# Editing a nanobody against a dinitrogenase cofactor biosynthesis protein

The target was a dinitrogenase iron-molybdenum cofactor biosynthesis domain-containing protein from Pseudomonadota.

Target sequence, possibly a single domain: MRHLRLVESTKVHAMKVKIAFATSDRRAVNQHFGAAESFAVYELGESETRLIEVAEFIETAMDGHEGKLAAKVELLGDCAAVYCNAVGASAIQQLLAKGIQPMRVDEGTLIDELLCSLQRSMANEPPVWLAKHLKKQSVGGRFAEDEEWQE

Starting nanobody, numbered sequentially along the chain: QVQLQESGGGLVQPGGSLRLSCAASGFTSGIRAMYWVRQAPGEGREWVSVILTRSGSTYYADSVKGRFTIARDNVKNTLYLLMDSLKSDDTAVYYCAAFAPSPGRGIISIHWGQGTQVTVSS

Folding the sequences together gives this model.
């Protein structure tokens, strides 16, 4: 391949982003953001997808909604997006403030289908929120501004 | 092996104070958040407090807000819960929990301690 990616390329890898899915079965998006007890987090790369973490949140009947929501949002802070069946206005504001794109989909939408769709878009015309996270993943200065990600 | 060990529970009168400690060991990739969770007899687990290790932000359940303080000593890798103005309703087993990577796969999950009993009684 390209000599500049020679041996060192085995430790330097393609751009990857994290996508979270509100899910109880790791197959379909089937949870509302605020009530979700579990999120499956996938690492999305150009040629692969991989389940890398399961984020469990304590969702017993609680009276501290604002604090619990803020903690949930902060713990997903490395994710580029979170897919759920519903998400309230307060959660949307907090997610966007942390750079996490809230994505609402119909209950039962398959995670594999969403990942495939996003993976294809990574190579072609990624949505703005995805493109921003791919840019950050380029290790700051390396991929910085000198590429044609722009408009 | 990751491990969380609680201590400091005991019997205390209403209005009293208690400090719980949780020693964390074996967490090589760093802890993202630490929690106190309690379980009263015959009840489910109730979230009490969380501290986020990167930002230092703390959050509390409404039932303990203003009475309990969560704190972490990063050098000793120890979590604390300072409990003031204790009530009989605070009687429970208190668990420490950590949201941290599992060894080997980079999977991040909640790790639980064994619990320490707090009893608030005259």
């Amino acid at each position: 391949m390209r000599h500049l990616r020679l041996v060192e390329s085995t430790k330097v890898h393609a751009m990857k982003v994290k996508i979270a899915f509100a899910t109880s079965d790791r197959r379909a998006v089937n949870q509302h953001f605020g009530a979700a007890e579990s999120f499956a987090v996938y690492e999305l790369g150009e040629s692969e997808t991989r389940l890398i973490e399961v984020a469990e949140f304590i969702e017993t009947a609680m009276d501290g909604h604002e604090g619990k929501l803020a903690a949930k949002v902060e713990l997903l802070g490395d994710c580029a997006a979170v897919y759920c069946n519903a998400v309230g206005a307060s959660a949307i504001q907090q997610l966007l403030a942390k750079g996490i794109q809230p994505m609402r989909v119909d209950e039962g939408t398959l995670i594999d289908e969403l990942l495939c769709s996003l993976q294809r878009s990574m190579a072609n015309e990624p949505p703005v929120w995805l493109a921003k996270h791919l840019k950050k993943q380029s290790v700051g200065g390396r991929f910085a501004e000198d590429e044609e990600w722009q408009e | 092996q990751v491990q969380l060990q609680e201590s400091g529970g005991g019997l205390v009168q209403p209005g009293g104070s208690l400090r719980l400690s949780c020693a964390a060991s074996g967490f090589t990739s760093g802890i993202r958040a630490m929690y106190w969770v309690r379980q009263a007899p015959g009840e489910g687990r109730e979230w009490v407090s969380v501290i986020l290790t990167r930002s230092g932000s703390t959050y509390y359940a409404d039932s303990v807000k203003g009475r309990f303080t969560i704190a972490r000593d990063n050098v000793k890798n120890t979590l604390y819960l300072l409990m003031d103005s204790l009530k009989s309703d605070d009687t429970a087993v208190y668990y420490c929990a950590a949201f941290a990577p599992s060894p080997g796969r980079g999977i991040i999950s909640i790790h639980w301690g064994q619990g320490t009993q707090v009893t608030v009684s005259s």

All structures and effects on binding were computational calls on a modelled interface, and none was measured.

## p.Arg32Phe, p.Tyr59Leu and p.Ile107Leu

In the starting nanobody, the first baseline, CDR1 Arg32 formed a salt bridge with target Glu53 and lay near the like-charged Lys18. CDR2 Tyr59 rested on the target helix at Gly67, Ala70 and Ala71, and CDR3 Ile107 touched target Glu53. Changing them to Phe, Leu and Leu seemed to hurt predicted binding. The candidate could not be placed reliably, and no single edit could be blamed.

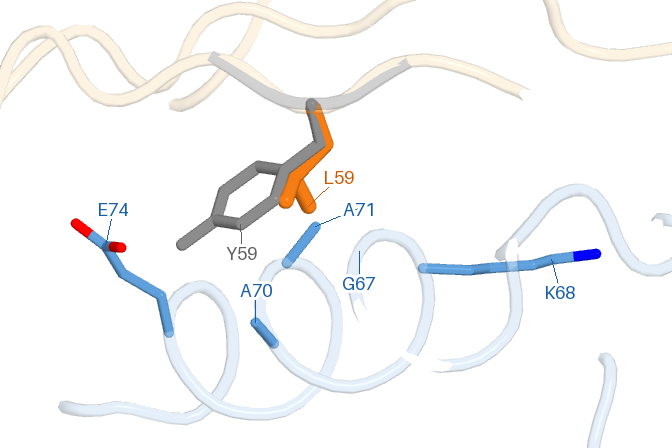
Edit p.Tyr59Leu overlaid on the earlier pose, with the old side chain gray, the new orange, and target residues including Gly67, Ala70 and Ala71 blue. Throughout, dashed lines are the polar contacts of just the one model drawn; the discussion ignores those that don't recur across predictions.

## p.Tyr59Asp

Binder Tyr59 alone exchanged its ring, which lay against the helix, for a short carboxylate. This left the predicted hold on the target looser than the baseline's. No dependable pose emerged, but aspartate would plausibly cover the small helix residues poorly and bring negative charge near target Glu74.

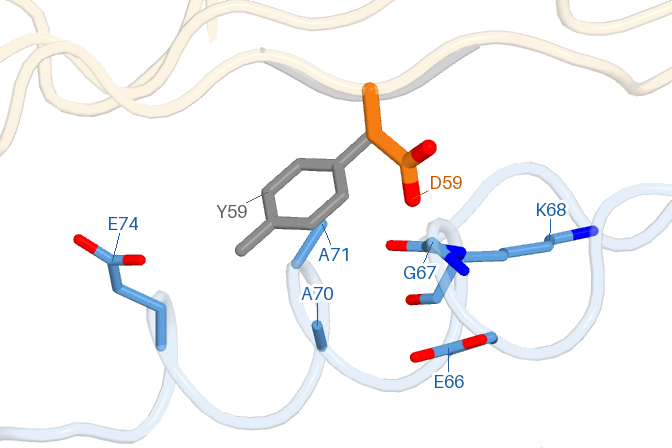
Edit p.Tyr59Asp overlaid on the earlier pose, beside target Gly67, Ala70, Ala71 and Glu74.

## p.Gly106Trp

CDR3 Gly106, which only grazed target Ile52, became tryptophan. The candidate was computed to bind more strongly and became the baseline. Trp106 lay along the target strand from Leu51 to Val54, probably covering surface that glycine had left exposed. Elsewhere, framework Trp47 gained contact with target Gly64 and Gly67, while framework Val37 lost target Ile58.

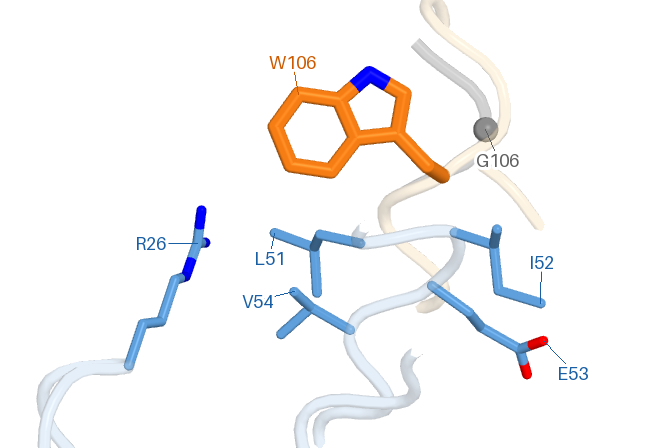
Edit p.Gly106Trp beside target Leu51 to Val54, with the old binder overlaid on the new pose.

## p.Tyr35Lys and p.Leu52Gln

CDR1 Tyr35, against target Ile58, became lysine, and CDR2 Leu52, against target Ala71 and Glu74, became glutamine. With these edits, predicted binding weakened sharply, and the baseline stood. The pose was uncertain. Burying a charge or an amide against nonpolar surface costs hydration, so either edit might have been responsible.

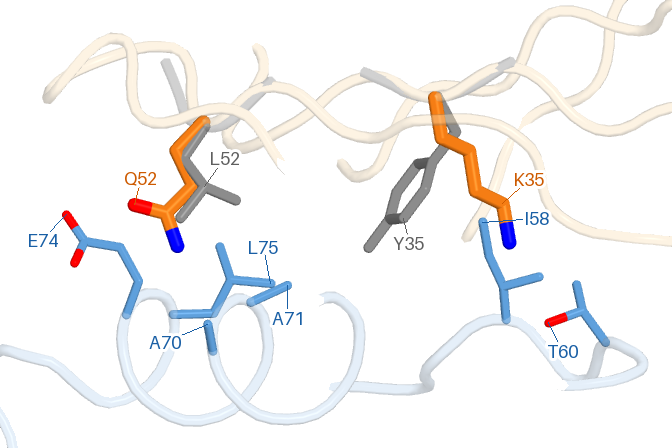
Edits p.Leu52Gln and p.Tyr35Lys overlaid on the earlier pose, near target Ile58, Ala71, Glu74 and Leu75.

## p.Trp106Arg and p.Ile110Ala

In CDR3, the strand-covering Trp106 became arginine, and Ile110, then touching target Ile58, became alanine. Next to the baseline, this candidate was predicted to bind better, and both edits were kept. Arg106 touched target Ile52, hydrogen-bonded to the backbone of target Leu51 and paired main chains with target Val54. Ala110 made little contact. Better strand pairing may have contributed, although neither edit was isolated.

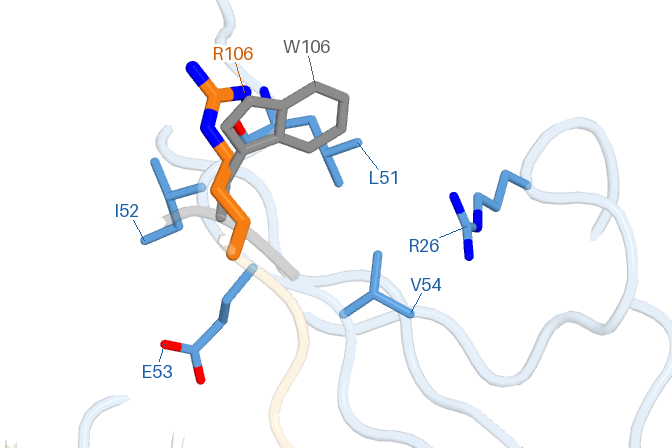
Edit p.Trp106Arg beside target Arg26 and Leu51 to Val54.

## p.Tyr35Phe, p.Leu52Ile and p.Phe99Val

Binder Tyr35, now against target Met62, lost its hydroxyl, and binder Leu52, on target Ala71 and Glu74, became isoleucine. CDR3 Phe99, which contacted target Ala55, Glu56, Phe57 and Leu75, shrank to valine. The combination appeared to hurt predicted binding badly and was dropped. Loss of the Phe99 ring was a plausible cause, but there was no trustworthy pose to support that reading.

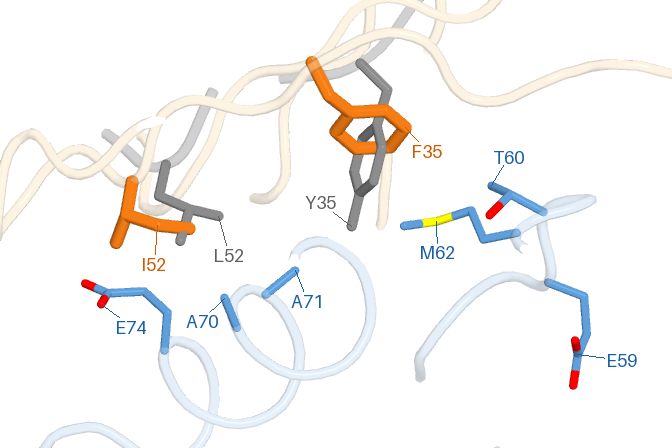
Edits p.Leu52Ile and p.Tyr35Phe near target Met62, Ala70, Ala71 and Glu74.

## p.Arg106Asn

Binder Arg106, in contact with target Leu51, Ile52 and Val54, became asparagine. The edit left the modelled hold about as it was, and arginine stayed. Asn106 hydrogen-bonded to the backbone of target Ile52, touched target Glu53 and preserved the main-chain bond to Val54. Neither length nor positive charge therefore seemed essential here.

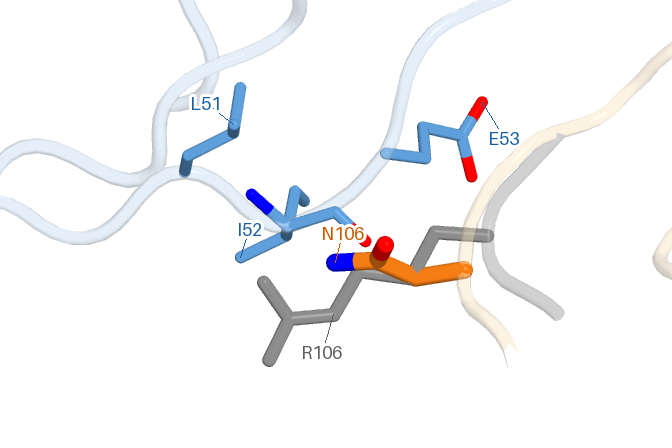
Edit p.Arg106Asn beside target Leu51, Ile52 and Glu53.

## p.Leu52Ile and p.Arg106Leu

Binder Leu52, on target Ala71 and Glu74, became isoleucine, while Arg106, along the target strand, became leucine. This candidate was predicted to bind more strongly than the baseline and replaced it. Binder Ile52 additionally reached target Leu75, and Leu106 lay against target Leu51 and Ile52 with its backbone pairing intact. Binder Tyr59 gained a hydrogen bond to target Glu74. Closer nonpolar fit at either edited site could have explained the gain.

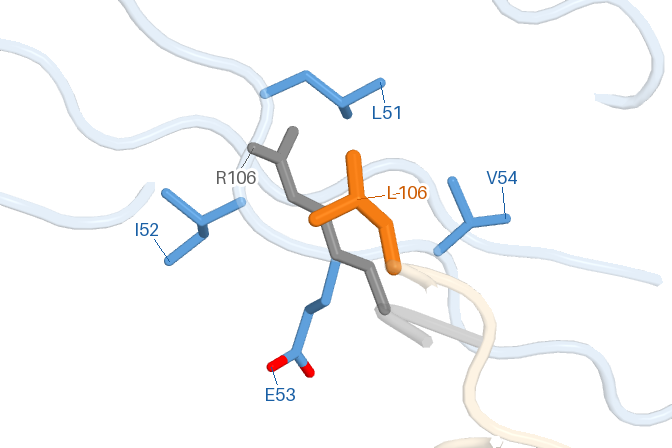
Edit p.Arg106Leu beside target Leu51 to Val54.

## p.Ser109Ala

CDR3 Ser109, which only brushed target Glu56, lost its hydroxyl. With this edit, predicted binding improved, and it was carried forward. Ala109 made equally little contact, so local packing did not explain the result. The effect may have been indirect, since binder Ala33 now reached target Leu75 and framework Arg45 formed a main-chain hydrogen bond with target Ala61.

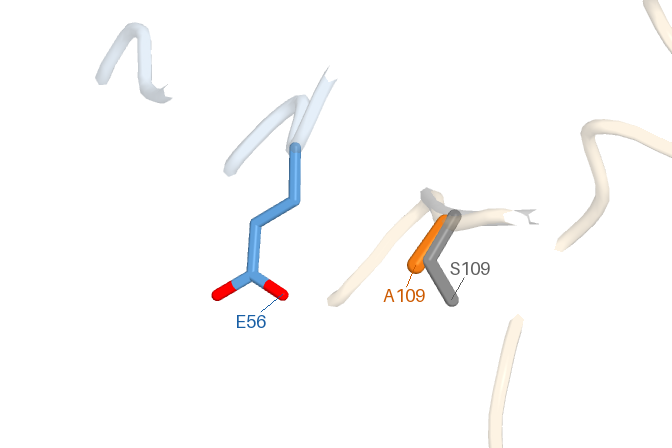
Edit p.Ser109Ala beside target Glu56.

## p.Ser55Glu

CDR2 Ser55, a hydrogen-bond partner of target Glu74, became glutamate. Compared with the baseline, the candidate was predicted to bind far worse and was set aside. Glu55 formed a salt bridge with target Lys98 but sat close to Glu74. Replacing a hydrogen bond with repulsion between carboxylates probably outweighed the new ion pair.

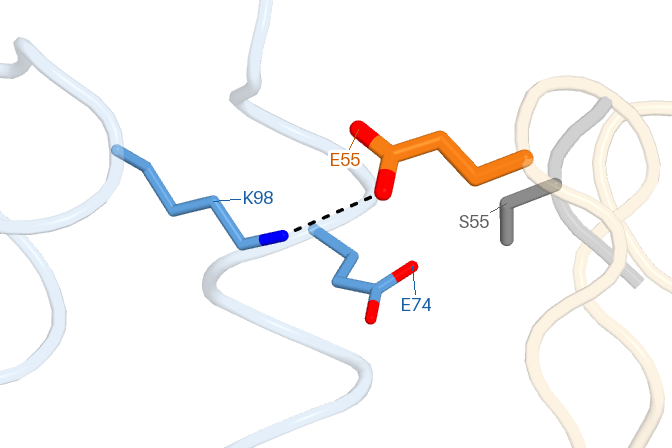
Edit p.Ser55Glu with target Glu74 and Lys98.

## p.Arg54Lys and p.Ile107Leu

CDR2 Arg54, salt-bridged to target Asp78, became lysine, and binder Ile107, against target Glu56, became leucine. The pair seemed to do essentially nothing to predicted binding and was not kept. Lys54 retained the salt bridge, and Leu107 touched target Val54 as well as Glu56, consistent with similar side chains doing similar work.

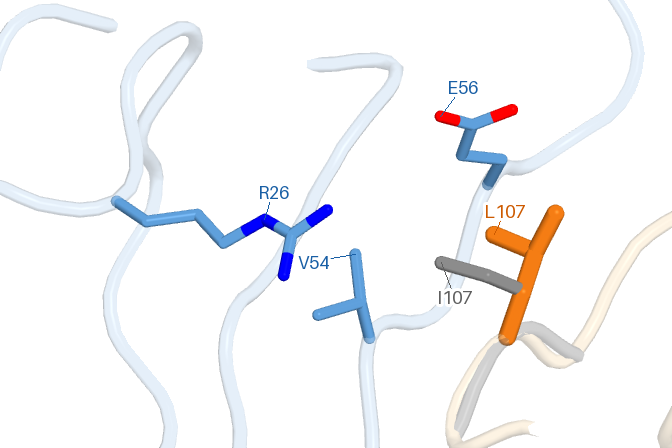
Edit p.Ile107Leu near target Arg26, Val54 and Glu56.

## p.Tyr35Asn, p.Arg54Phe and p.Phe99Tyr

Before these edits, binder Tyr35 touched target Ile58, Arg54 paired with target Asp78, and Phe99 contacted target Ala55, Phe57 and Leu75. The replacements left the computed hold roughly unchanged, and the baseline remained. Asn35 still touched target Ile58, Phe54 rested on target Glu74, and Tyr99 retained only target Leu75. The salt bridge appeared dispensable in this combination, though gains and losses could have cancelled.

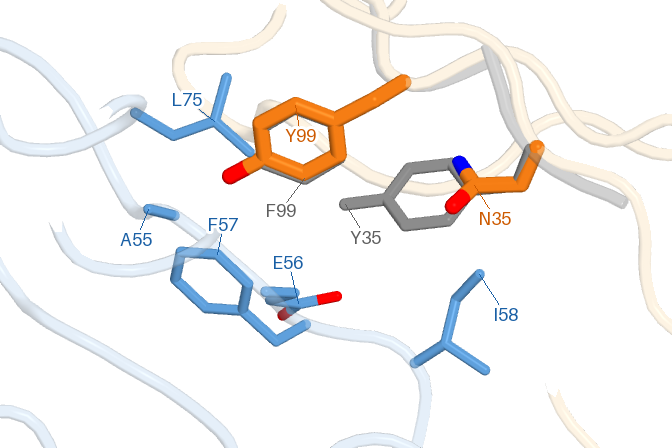
Edits p.Phe99Tyr and p.Tyr35Asn near target Ala55, Phe57, Ile58 and Leu75.

## p.Ala97Phe and p.Ile107Tyr

Aromatic residues replaced two CDR3 side chains: Ala97, scarcely in contact with target Ile58, and Ile107, against target Glu56. The candidate was predicted to bind much less strongly than the baseline and was discarded. Its placement was unresolved, leaving crowding or a distorted loop as conjectures.

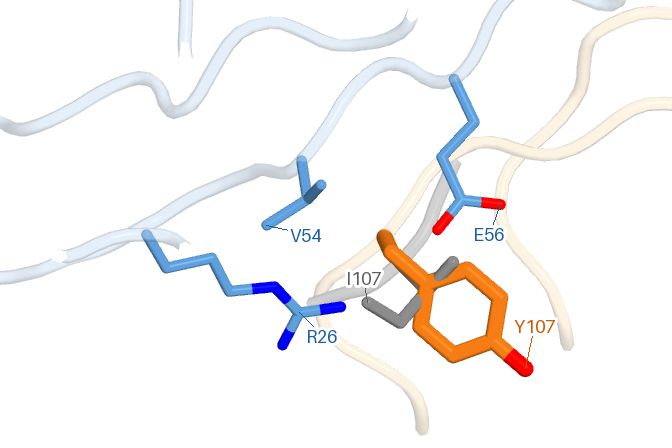
Edit p.Ile107Tyr near target Arg26, Val54 and Glu56.

## p.Phe99Asn

Binder Phe99, seated on target Ala55, Phe57 and Leu75, became asparagine. With this edit alone, modelled binding weakened greatly, so the baseline was retained. Asn99 hydrogen-bonded to the backbone of target Glu56 and touched target Ile58, but the ring's contacts vanished, as did the bond from binder Tyr59 to target Glu74. The new polar contact apparently could not repay the lost packing.

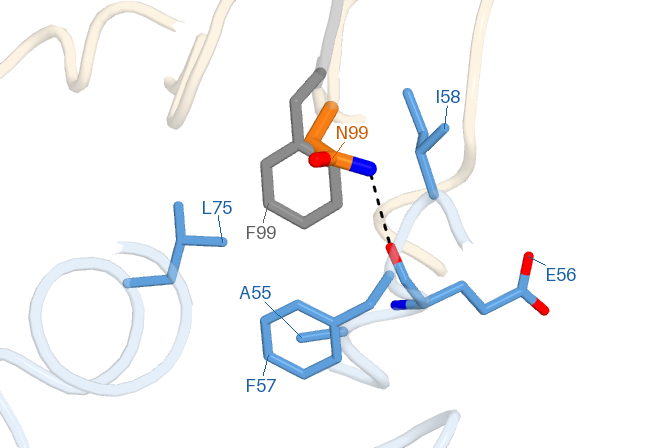
Edit p.Phe99Asn beside target Ala55 to Ile58 and Leu75.

## p.Phe99Asn, p.Pro101Ala and p.Ala110Ile

Binder Phe99, on that same nonpolar patch, again became asparagine. In the same loop, Pro101, without a lasting target contact, became alanine, and Ala110, touching target Ile58, returned to isoleucine. Next to the baseline, this candidate was predicted to bind better, and all three edits were adopted.

Asn99 again bonded to the backbone of target Glu56. Ile110 spread over target Glu56, Phe57 and Ile58 and added a backbone hydrogen bond to Glu56, while framework Val37 regained target Ile58. Isoleucine may have supplied the packing that asparagine lacked, or removing proline may have let the loop settle differently. The effect of residue 99 evidently depended on its neighbours.

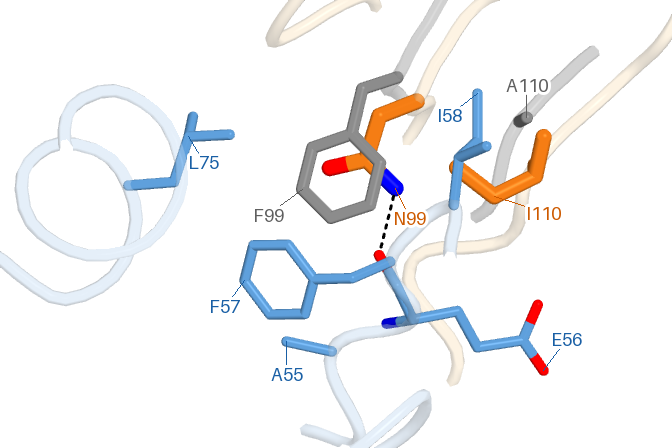
Edits p.Ala110Ile and p.Phe99Asn beside target Ala55 to Ile58 and Leu75.

## p.Ile52Glu, p.Ser57Gly and p.Leu106Arg

Binder Ile52 had covered target Ala71, Glu74 and Leu75, CDR2 Ser57 had hydrogen-bonded to target Glu74, and Leu106 had lined target Leu51 to Val54. Changing them to Glu, Gly and Arg seemed to hurt predicted binding severely, and the edits were dropped. No reliable pose resulted. Because Arg106 had been tolerated earlier, suspicion fell on the added carboxylate and the missing hydroxyl near target Glu74.

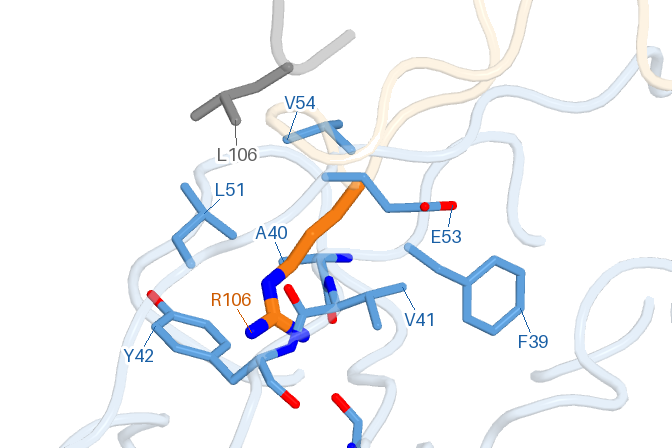
Edit p.Leu106Arg overlaid on the earlier pose, near target residues including Leu51, Glu53 and Val54.

## The final design and the target's preferences

The best design carried p.Leu52Ile, p.Phe99Asn, p.Pro101Ala, p.Gly106Leu and p.Ser109Ala. It had a confidently modelled interface and was predicted to bind far better than the starting nanobody.

Final sequence: QVQLQESGGGLVQPGGSLRLSCAASGFTSGIRAMYWVRQAPGEGREWVSVIITRSGSTYYADSVKGRFTIARDNVKNTLYLLMDSLKSDDTAVYYCAANAASPGRLIIAIHWGQGTQVTVSS

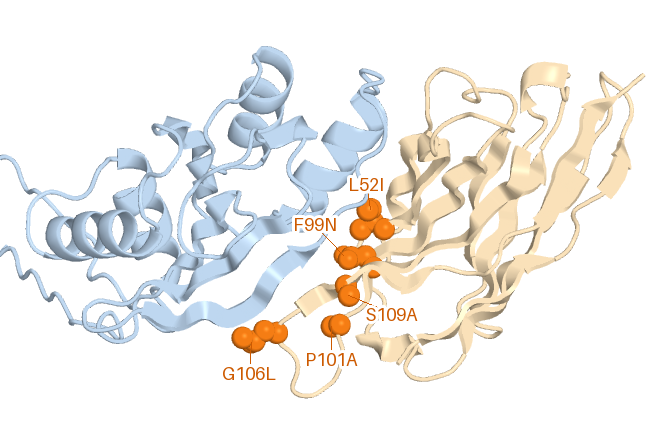
The final complex, with the target pale blue, the binder pale orange and side chains differing from the start as orange spheres.

Along the target strand from Leu51 to Glu56, the predictions favored backbone hydrogen bonds from CDR3 residues 106, 108 and 110, supported by side-chain packing. Position 106 accepted varied side chains, with leucine in the best design, and alanine was preferred to serine at 109. Position 99 suited an aromatic ring, or asparagine when accompanied by Ala101 and Ile110. Binder Tyr35, Val37, Ile110 and Trp112 gave target Ile58 a largely nonpolar surround.

On the target helix, the predictions favored an aliphatic residue at binder position 52 over target Ala71 and Leu75, and hydroxyls from binder Ser55, Ser57 and Tyr59 around target Glu74. Binder Arg32 and Arg54 added salt bridges to target Glu53 and Asp78, though the latter seemed replaceable. The clearest things to avoid were acidic side chains facing this helix and an uncompensated loss of the ring at binder position 99.